Substitutions in an antibody Fv modelled against CueR

The target is the HTH-type transcriptional regulator CueR from Pseudomonadota: MNIGEVSNRTGLPAKTIRYYEDIGLVTPQRAANGYREFRNSDAHKLAFLGNARGLGFSIEDCRALLTLWEDRSRASGDVRQIAKDHLAEIDLKITGLQAMRATLSDLVTACAGDDRPDCPILKGLEG

The starting Fv, with heavy (HC) and light (LC) chains each numbered sequentially, is: VH: QVQLQQSGPRLVRPSQTLSLTCAISGDSSSTGDSEDSWIRQSPSRGLEWLGRTFSYNTRRNKYAVSVESRITVNPDTSRNQFTLQLNSVTPEDTALYYCAREEFNIETLEEDFYWGQGTLVTVSS VL: QSALTQPASVSGSPGQSITISCTGTSSDVGDRIFVHWYQQHPDKAPKVLLYEDSKRYSGVSSRFSGSKSGNTASLTISGLQAEDQADYHCQSETINDYSVFGGGTKLTVL

Predicted complex (target, then binder):
């Protein structure tokens, strides 16, 4: 299948697919005229990459996950460790977002919401 | 608000090299990578894509067959610009030249598109 | 190298819908990957309307829609307005990273 067909099937933009080819995450065959030919296995790899990137895995982690996924004899312990480390990164982001939410909530609570020009929200954003 | 500002000569003599520069400025909503192109427009041929460079691999540069023996597109990421060089020009190379940038982000899958203002280049003795 | 065929001109009245076609004219082995659509007003640079066949660029009205079937892409403009009078260009990217433009279509709003 060509890159357009793969893009439609996987939901990945063509530029993203070309980028993944360039960094070696997918290696489509090349026809005699130089055009890309994607196998069903290539489309499955791209769908896997899209899902992993959607969960926030780095490109380096995606390489490791693809290798482990293709070798079904590999121990699930390695996959579990990669996922655990990523969960820790997500937890740090959640904590940061909760702090940001608390700050804004306090500013909103302090705002009178009337016609006065003194708005704590705007003052808080000024720093 | 990314802006593409084109610069270069408006008159070039036959057999000389046409050189144009496209400078990119402003805040990009997409970060990281881009595909940058030169396109020209004339009444007789309409829009004509000339070539493309890839920020992540300049070895992938592609040029239109009609000009591939004469064209080079050179990125300069340190100055956030790219250039067109078209050798051995003839009056048939007279056209309105545009630069264009397509930005993309592999995390958000967002894409952005920007065009320069155009530079009318006349090739004449 | 493939060529893209567009009608030279189309016309419509305000409020109508019109469709502009963009057809590949060669057997370039299914290597068109996506079609992009541009609007160009006189003396201005082209602006992207749609990319990857049907995706509207940020700020583009939902009156503009795109589709593709086989070797033909279509741009449909619904609820035609006077400011839609412009040239419209299609562009196809081949799977070998080359690109080609169609000949352009002049839209006249009557």
């Amino acid at each position: 299948m060509n890159i357009g067909e793969v893009s439609n099937r996987t939901g990945l933009p063509a530029k993203t697919i070309r980028y993944y080819e360039d960094i070696g995450l997918v290696t489509p065959q090349r026809a005699a005229n130089g055009y890309r030919e994607f196998r069903n296995s290539d489309a499955h790899k791209l769908a896997f990459l899209g899902n992993a990137r959607g969960l926030g895995f780095s490109i380096e982690d995606c390489r490791a996950l693809l290798t482990l996924w293709e070798d079904r004899s590999r121990a699930s312990g390695d996959v579990r460790q990669i996922a655990k480390d990523h969960l820790a990164e997500i937890d740090l982001k959640i904590t940061g977002l909760q702090a940001m939410r608390a700050t804004l909530s306090d500013l909103v609570t302090a705002c009178a919401g009337d016609d006065r020009p003194d708005c704590p929200i705007l003052k808080g954003l000024e720093g | 608000q990314v802006q593409l500002q084109q610069s270069g000569p408006r008159l070039v003599r036959p057999s000389q090299t046409l050189s144009l520069t496209c400078a990119i400025s402003g805040d990009s909503s997409s970060t990281g990578d881009s595909e940058d192109s030169w396109i020209r427009q004339s009444p007789s041929r309409g829009l004509e894509w000339l070539g493309r460079t890839f920020s992540y691999n300049t070895r992938r540069n592609k040029y239109a067959v009609s000009v591939e023996s004469r064209i080079t597109v050179n990125p300069d990421t340190s100055r956030n610009q790219f250039t067109l060089q078209l050798n051995s020009v003839t009056p048939e190379d007279t056209a309105l030249y545009y630069c264009a940038r397509e930005e993309f982000n592999i995390e958000t899958l967002e894409e952005d598109f920007y065009w320069g203002q155009g530079t009318l280049v006349t090739v004449s003795s | 190298q493939s060529a893209l065929t567009q009608p030279a001109s189309v016309s419509g009245s305000p409020g109508q819908s019109i469709t502009i076609s963009c057809t590949g004219t060669s057997s370039d082995v299914g290597d068109r990957i996506f079609v992009h659509w541009y609007q160009q007003h006189p003396d201005k640079a082209p602006k992207v309307l749609l990319y990857e066949d049907s995706k509207r660029y940020s700020g583009v009205s939902s009156r503009f829609s795109g589709s593709k079937s086989g070797n033909t892409a279509s741009l449909t403009i619904s609820g035609l307005q006077a400011e839609d009078q412009a040239d419209y260009h299609c562009q196809s990217e081949t799977i070998n990273d080359y690109s080609v433009f169609g000949g352009g279509t002049k839209l006249t709003v009557l």

All structures and outcomes here are computed predictions, not measurements.

The first trial makes HC F54Y in CDR-H2, where the phenylalanine grazes target Arg18. The variant ties with the starting design, which remains the parent. Tyr54 finds no lasting contact, so its hydroxyl appears to add nothing.

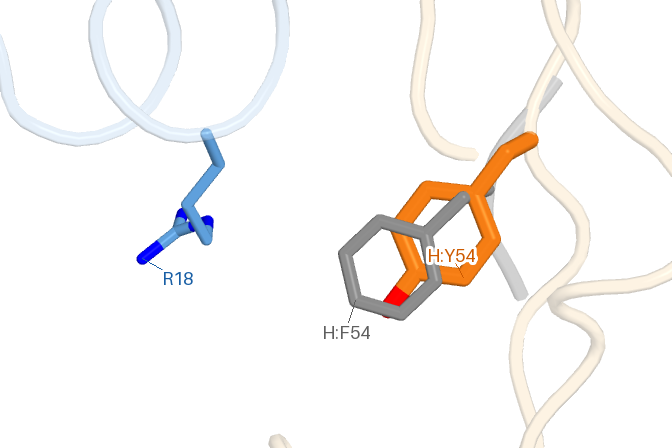
HC F54Y beside target Arg18, with the old side chain gray, the new one orange and the target blue. Each close-up shows one of several predicted models, with close polar atoms joined by dashes; the discussion ignores those that don't recur across predictions.

LC I95D replaces a CDR-L3 isoleucine that lies against target Asn2, Ile3 and Tyr35 and hydrogen-bonds through its backbone to Arg36. It outperforms the parent in silico and is carried forward. Asp95 keeps that bond and adds a salt bridge to Arg36 and a hydrogen bond to its backbone. A small polar side chain probably suits this site because it can satisfy groups that a hydrocarbon cannot.

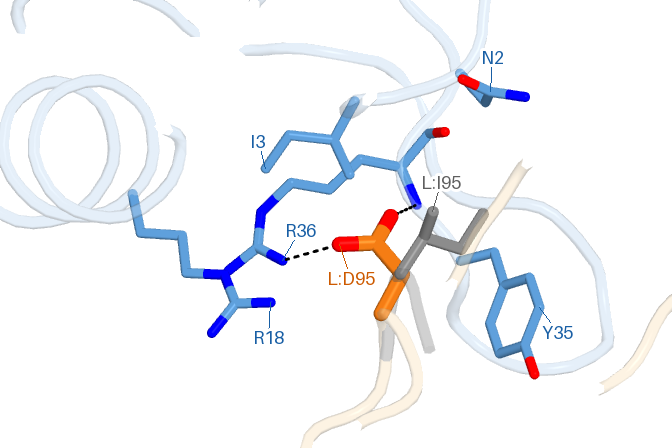
LC I95D among target Asn2, Ile3, Arg18, Tyr35 and Arg36.

The next trial pairs LC D28Y in CDR-L1 with LC N96Q in CDR-L3. Asp28 brushes target Tyr35, while Asn96 bonds to the backbone of target Asn33 and rests on Gly34 and Tyr35. The pair underperforms and is dropped. Gln96 reproduces the old contacts and Tyr28 makes no stable ones, leaving the cause unclear.

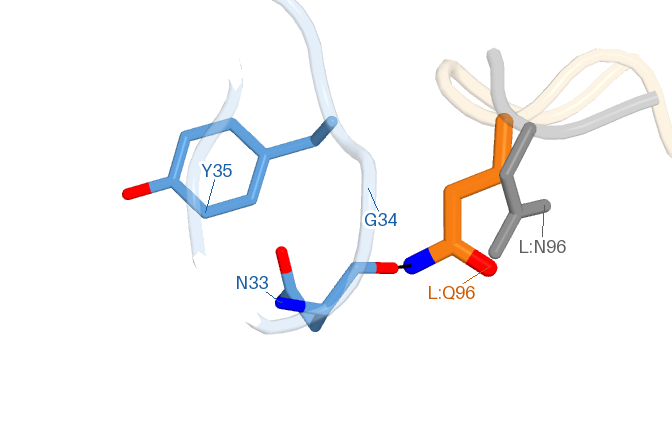
LC N96Q with target Asn33, Gly34 and Tyr35.

HC F104R changes a CDR-H3 ring lying on target Lys15 and Thr16, and LC D31I changes a CDR-L1 residue skimming Asn2 and Gly4. The result is level, so the parent stays. Arg104 retains the packing and hydrogen-bonds to Thr16 and the Lys15 backbone, while Ile31 has no steady partner. The new bonds may only repay the cost of taking arginine out of water.

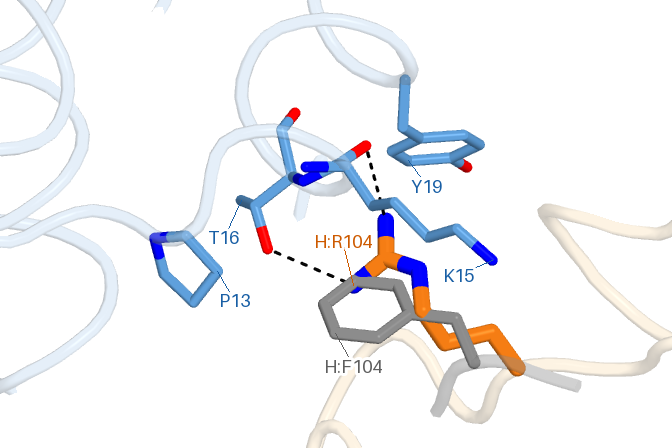
HC F104R with target Pro13, Lys15, Thr16 and Tyr19.

In CDR-L3, LC T94R and D95S alter a threonine resting on target Tyr35 and the aspartate paired with Arg36. This variant matches the parent and is not kept. Arg94 hardly reaches Tyr35. Ser95 lacks the salt bridge but preserves the hydrogen bonding to Arg36, suggesting that these bonds matter more than the charge.

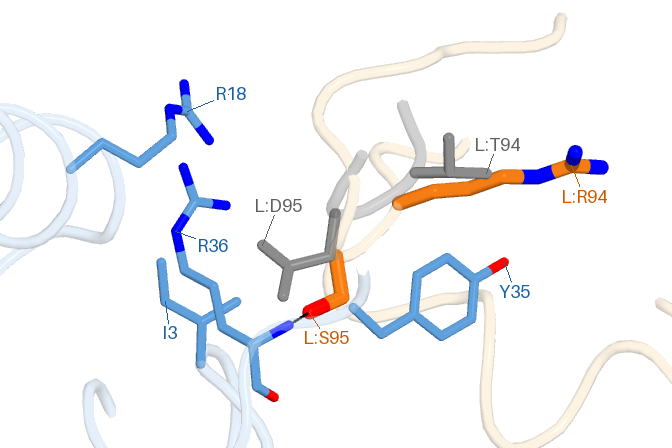
LC T94R and D95S near target Ile3, Arg18, Tyr35 and Arg36.

LC R32G removes a CDR-L1 side chain lying against target Asn2 and Tyr35, while LC T94A trims the threonine beside Tyr35. Together they outperform the parent and are retained. Gly32 makes only glancing contact, Ala94 still meets Tyr35, and HC Tyr56 and Phe104 settle onto target Tyr19. Removing the arginine may let the Fv sit better against a basic surface, but neither substitution is tested alone.

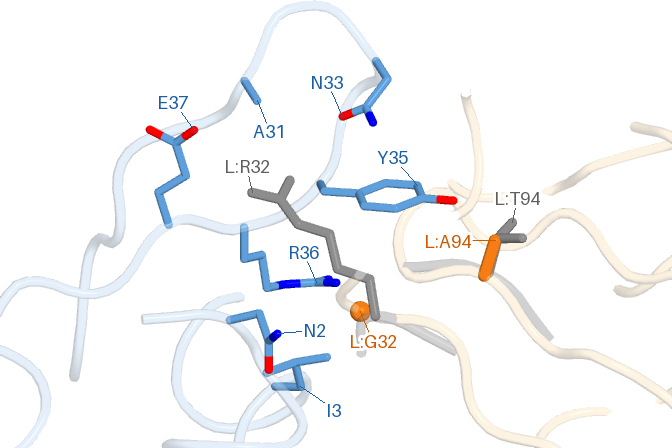
LC R32G and T94A near target Asn2, Ile3, Tyr35 and Arg36.

LC D31S comes with LC K55S in CDR-L2. Asp31 lightly touches target Asn2 and Tyr35, as Lys55 does Ser7 and Pro13. In silico the combination underperforms, and the parent stands. Ser31 gains a hydrogen bond to Asn2, but Ser55 has no stable contact and HC Tyr56 and Phe104 leave target Tyr19. That distant shift may outweigh the local gain.

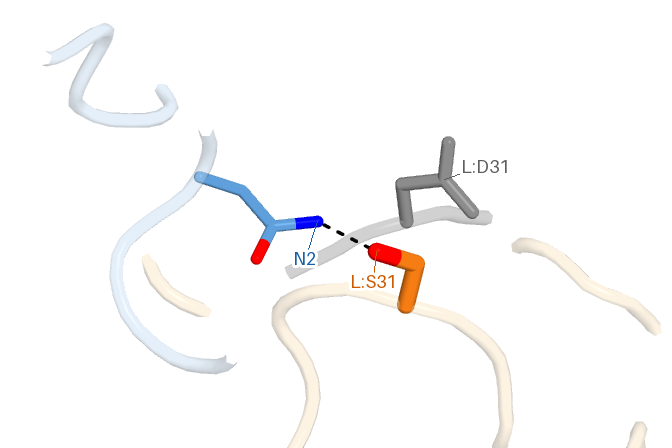
LC D31S beside target Asn2.

HC I106H and E111K both fall in CDR-H3, where Ile106 sits against target Tyr19 and Ile59 and Glu111 forms a salt bridge with Lys15. The variant underperforms by a wide margin and is discarded. His106 keeps Tyr19 but loses Ile59, and Lys111 puts a positive charge beside Lys15. Repulsion and lost hydrophobic packing are both plausible causes.

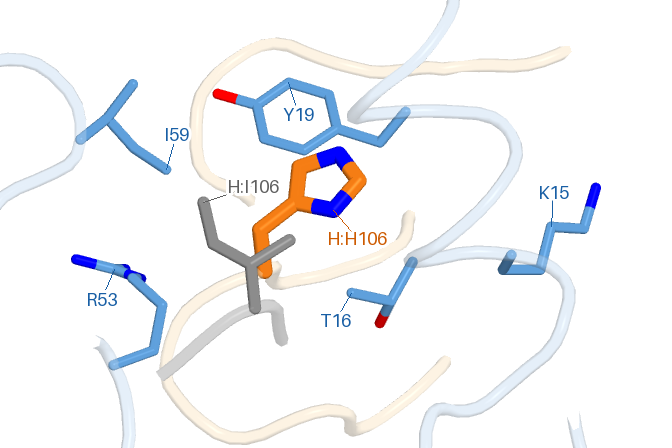
HC I106H with target Lys15, Thr16, Tyr19, Arg53 and Ile59.

Another trial combines HC I106G, at that same Tyr19 and Ile59 contact, with HC R60Y. Arg60, in CDR-H2, pairs with target Asp22 but lies near the like charges of Arg18 and Arg36. This design also underperforms severely and is set aside. It has no reliable predicted placement on CueR, so new contacts cannot be read. Glycine would remove hydrophobic surface and could loosen the loop, though R60Y may contribute.

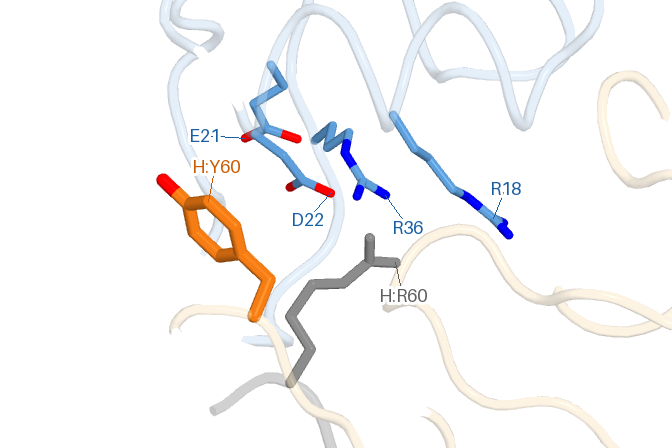
HC R60Y with target Arg18, Glu21, Asp22 and Arg36.

In CDR-L1, LC G32D and F34T change a glycine grazing target Asn2, Ile3 and Tyr35 and a ring covering Ile3, Gly4 and Ala14. Performance is essentially unchanged, and neither is adopted. Asp32 hydrogen-bonds to Asn2 and leans on Tyr35, whereas Thr34 loses the ring's contacts, so a gain may offset a loss.

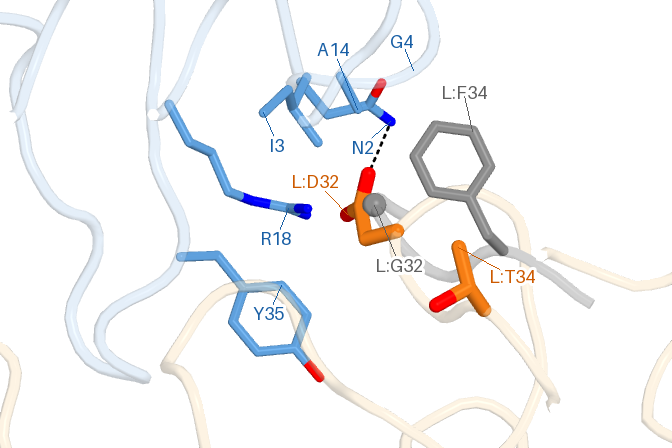
LC G32D and F34T near target Asn2, Ile3, Gly4, Ala14 and Tyr35.

HC D33L replaces a CDR-H1 aspartate lying on target Tyr19, and LC V29L replaces a CDR-L1 valine with no persistent target contact. The variant outperforms in silico and becomes the parent. Leu33 still meets Tyr19, Leu29 stays off the target, and target Asp22 exchanges its salt bridge with HC Arg60 for a hydrogen bond with HC Asn57. Leucine is probably a better neighbor for an aromatic ring than a carboxylate is, although an indirect effect of V29L cannot be excluded.

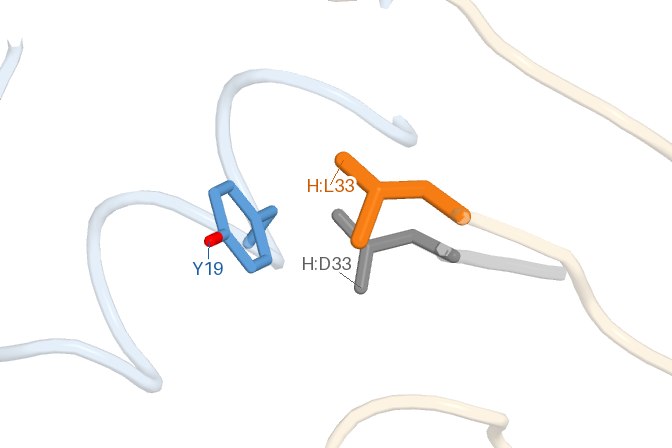
HC D33L beside target Tyr19.

HC F113W enlarges a CDR-H3 ring that just reaches target Lys15. It draws level with the parent and is not retained. Trp113 remains peripheral, and HC Glu111 loses its salt bridge to Lys15 without evident cost, suggesting that this bridge is dispensable.

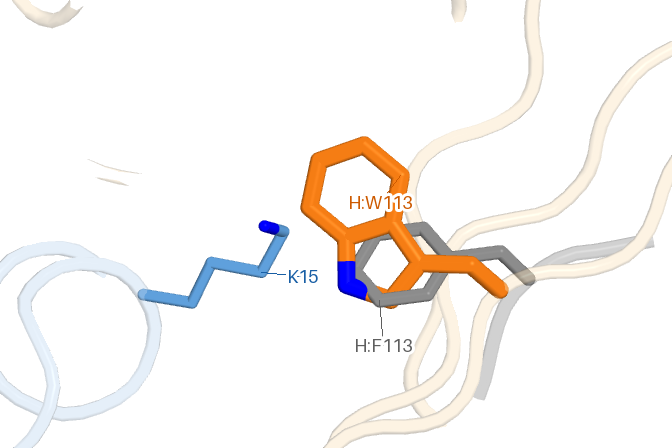
HC F113W beside target Lys15.

HC E111L and LC D95Y each replace an acid: Glu111 pairs with target Lys15, and Asp95 now pairs with both Arg18 and Arg36. The design underperforms, so both acids stay. Leu111 lies against Pro13 and Lys15, while Tyr95 keeps only Tyr35, giving up the salt bridges and hydrogen bonds. Earlier trials make position 95 the likelier cause, without proving it.

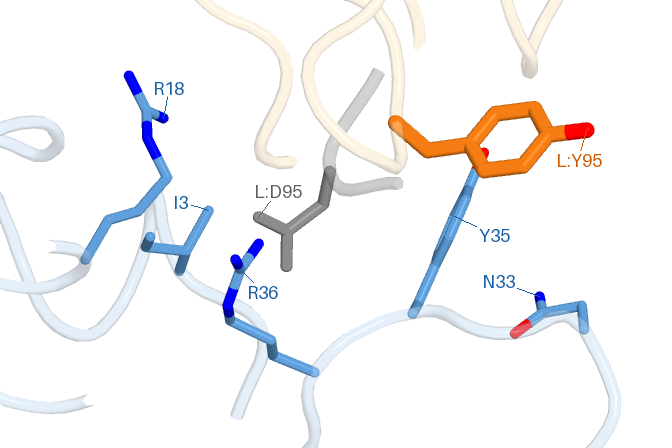
LC D95Y among target Ile3, Arg18, Asn33, Tyr35 and Arg36.

HC L33T and Y56H alter residues that both touch target Tyr19, with Tyr56 in CDR-H2 also meeting Asp22. This pair underperforms in silico and is left behind. Thr33 still touches Tyr19, but His56 leaves it while hydrogen-bonding to Asp22, and HC Phe104 loses Tyr19 too. The polar gain seems a poor exchange for nonpolar cover of the ring.

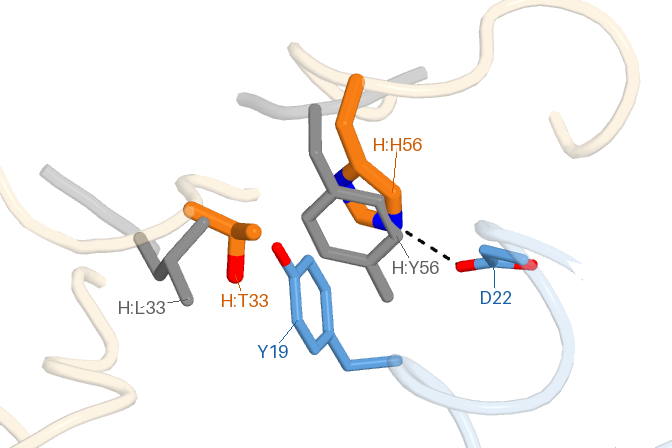
HC L33T and Y56H with target Tyr19 and Asp22.

LC I33V shortens a CDR-L1 side chain resting on target Tyr35. The outcome is neutral, and the parent is kept. Val33 makes the same contact, so the extra carbon appears unimportant.

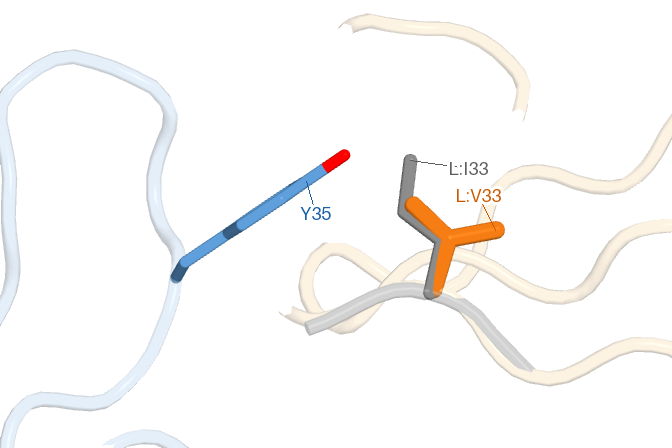
LC I33V beside target Tyr35.

LC G32Y is tried with LC E52F in CDR-L2. Gly32 skims target Asn2 and Ile3, and Glu52 skims Ser7, Ala14 and Lys15. The variant performs on a par with the parent and does not replace it. Tyr32 lies against Asn2 and Tyr35 and hydrogen-bonds to target Glu37, while Phe52 covers Ala14 and Lys15. Losses elsewhere, including the contact of LC Ile33 with Tyr35, may cancel these additions.

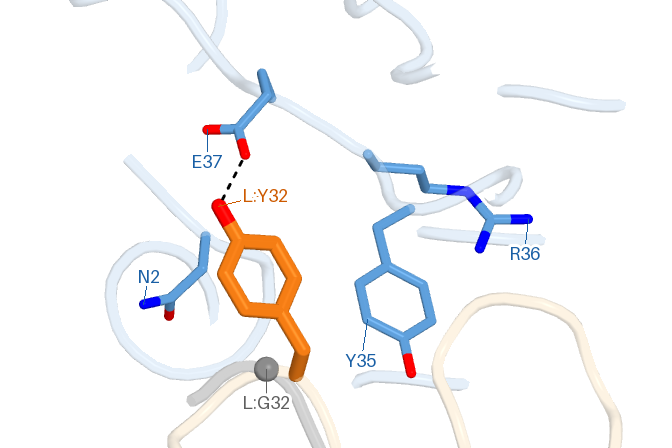
LC G32Y with target Asn2, Tyr35, Arg36 and Glu37.

The best design overall carries HC D33L and LC V29L, R32G, T94A and I95D, and far outperforms the start in silico: VH: QVQLQQSGPRLVRPSQTLSLTCAISGDSSSTGLSEDSWIRQSPSRGLEWLGRTFSYNTRRNKYAVSVESRITVNPDTSRNQFTLQLNSVTPEDTALYYCAREEFNIETLEEDFYWGQGTLVTVSS VL: QSALTQPASVSGSPGQSITISCTGTSSDLGDGIFVHWYQQHPDKAPKVLLYEDSKRYSGVSSRFSGSKSGNTASLTISGLQAEDQADYHCQSEADNDYSVFGGGTKLTVL

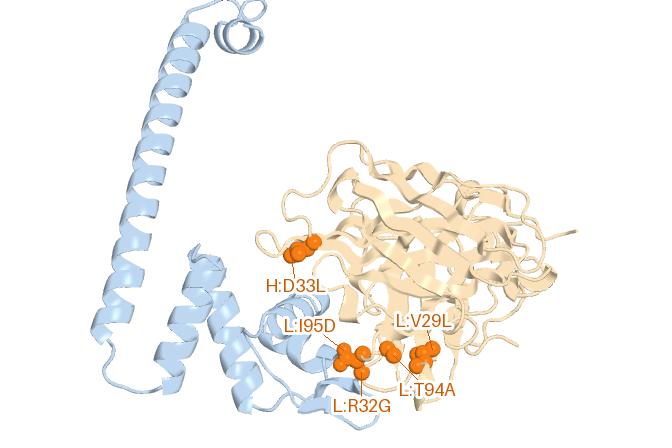
The final complex, with CueR pale blue, the Fv pale orange and the substituted side chains as orange spheres.

The predictions favor a binder that meets CueR's basic residues with acids and its nonpolar patches with hydrophobic side chains. The clearest preference is for a small polar residue at LC 95 that hydrogen-bonds to target Arg36; aspartate there also joins LC Glu93 in pairing with Arg18. HC Glu102 and Glu111 face target Lys15, and HC Glu107 faces Arg53. Target Tyr19 appears best served by the nonpolar surfaces of HC Leu33, Tyr56, Phe104 and Ile106, the last also reaching target Ile59, while LC Ile33, Ala94 and Asn96 surround target Tyr35.

Judging from paired substitutions, the predictions disfavor a positive charge at HC 111, loss of the hydrophobic side chain at HC 106, a bulky ring at LC 95, and small or more polar replacements at HC 33 and 56. Extra contacts at the rim bring no reliable predicted gain.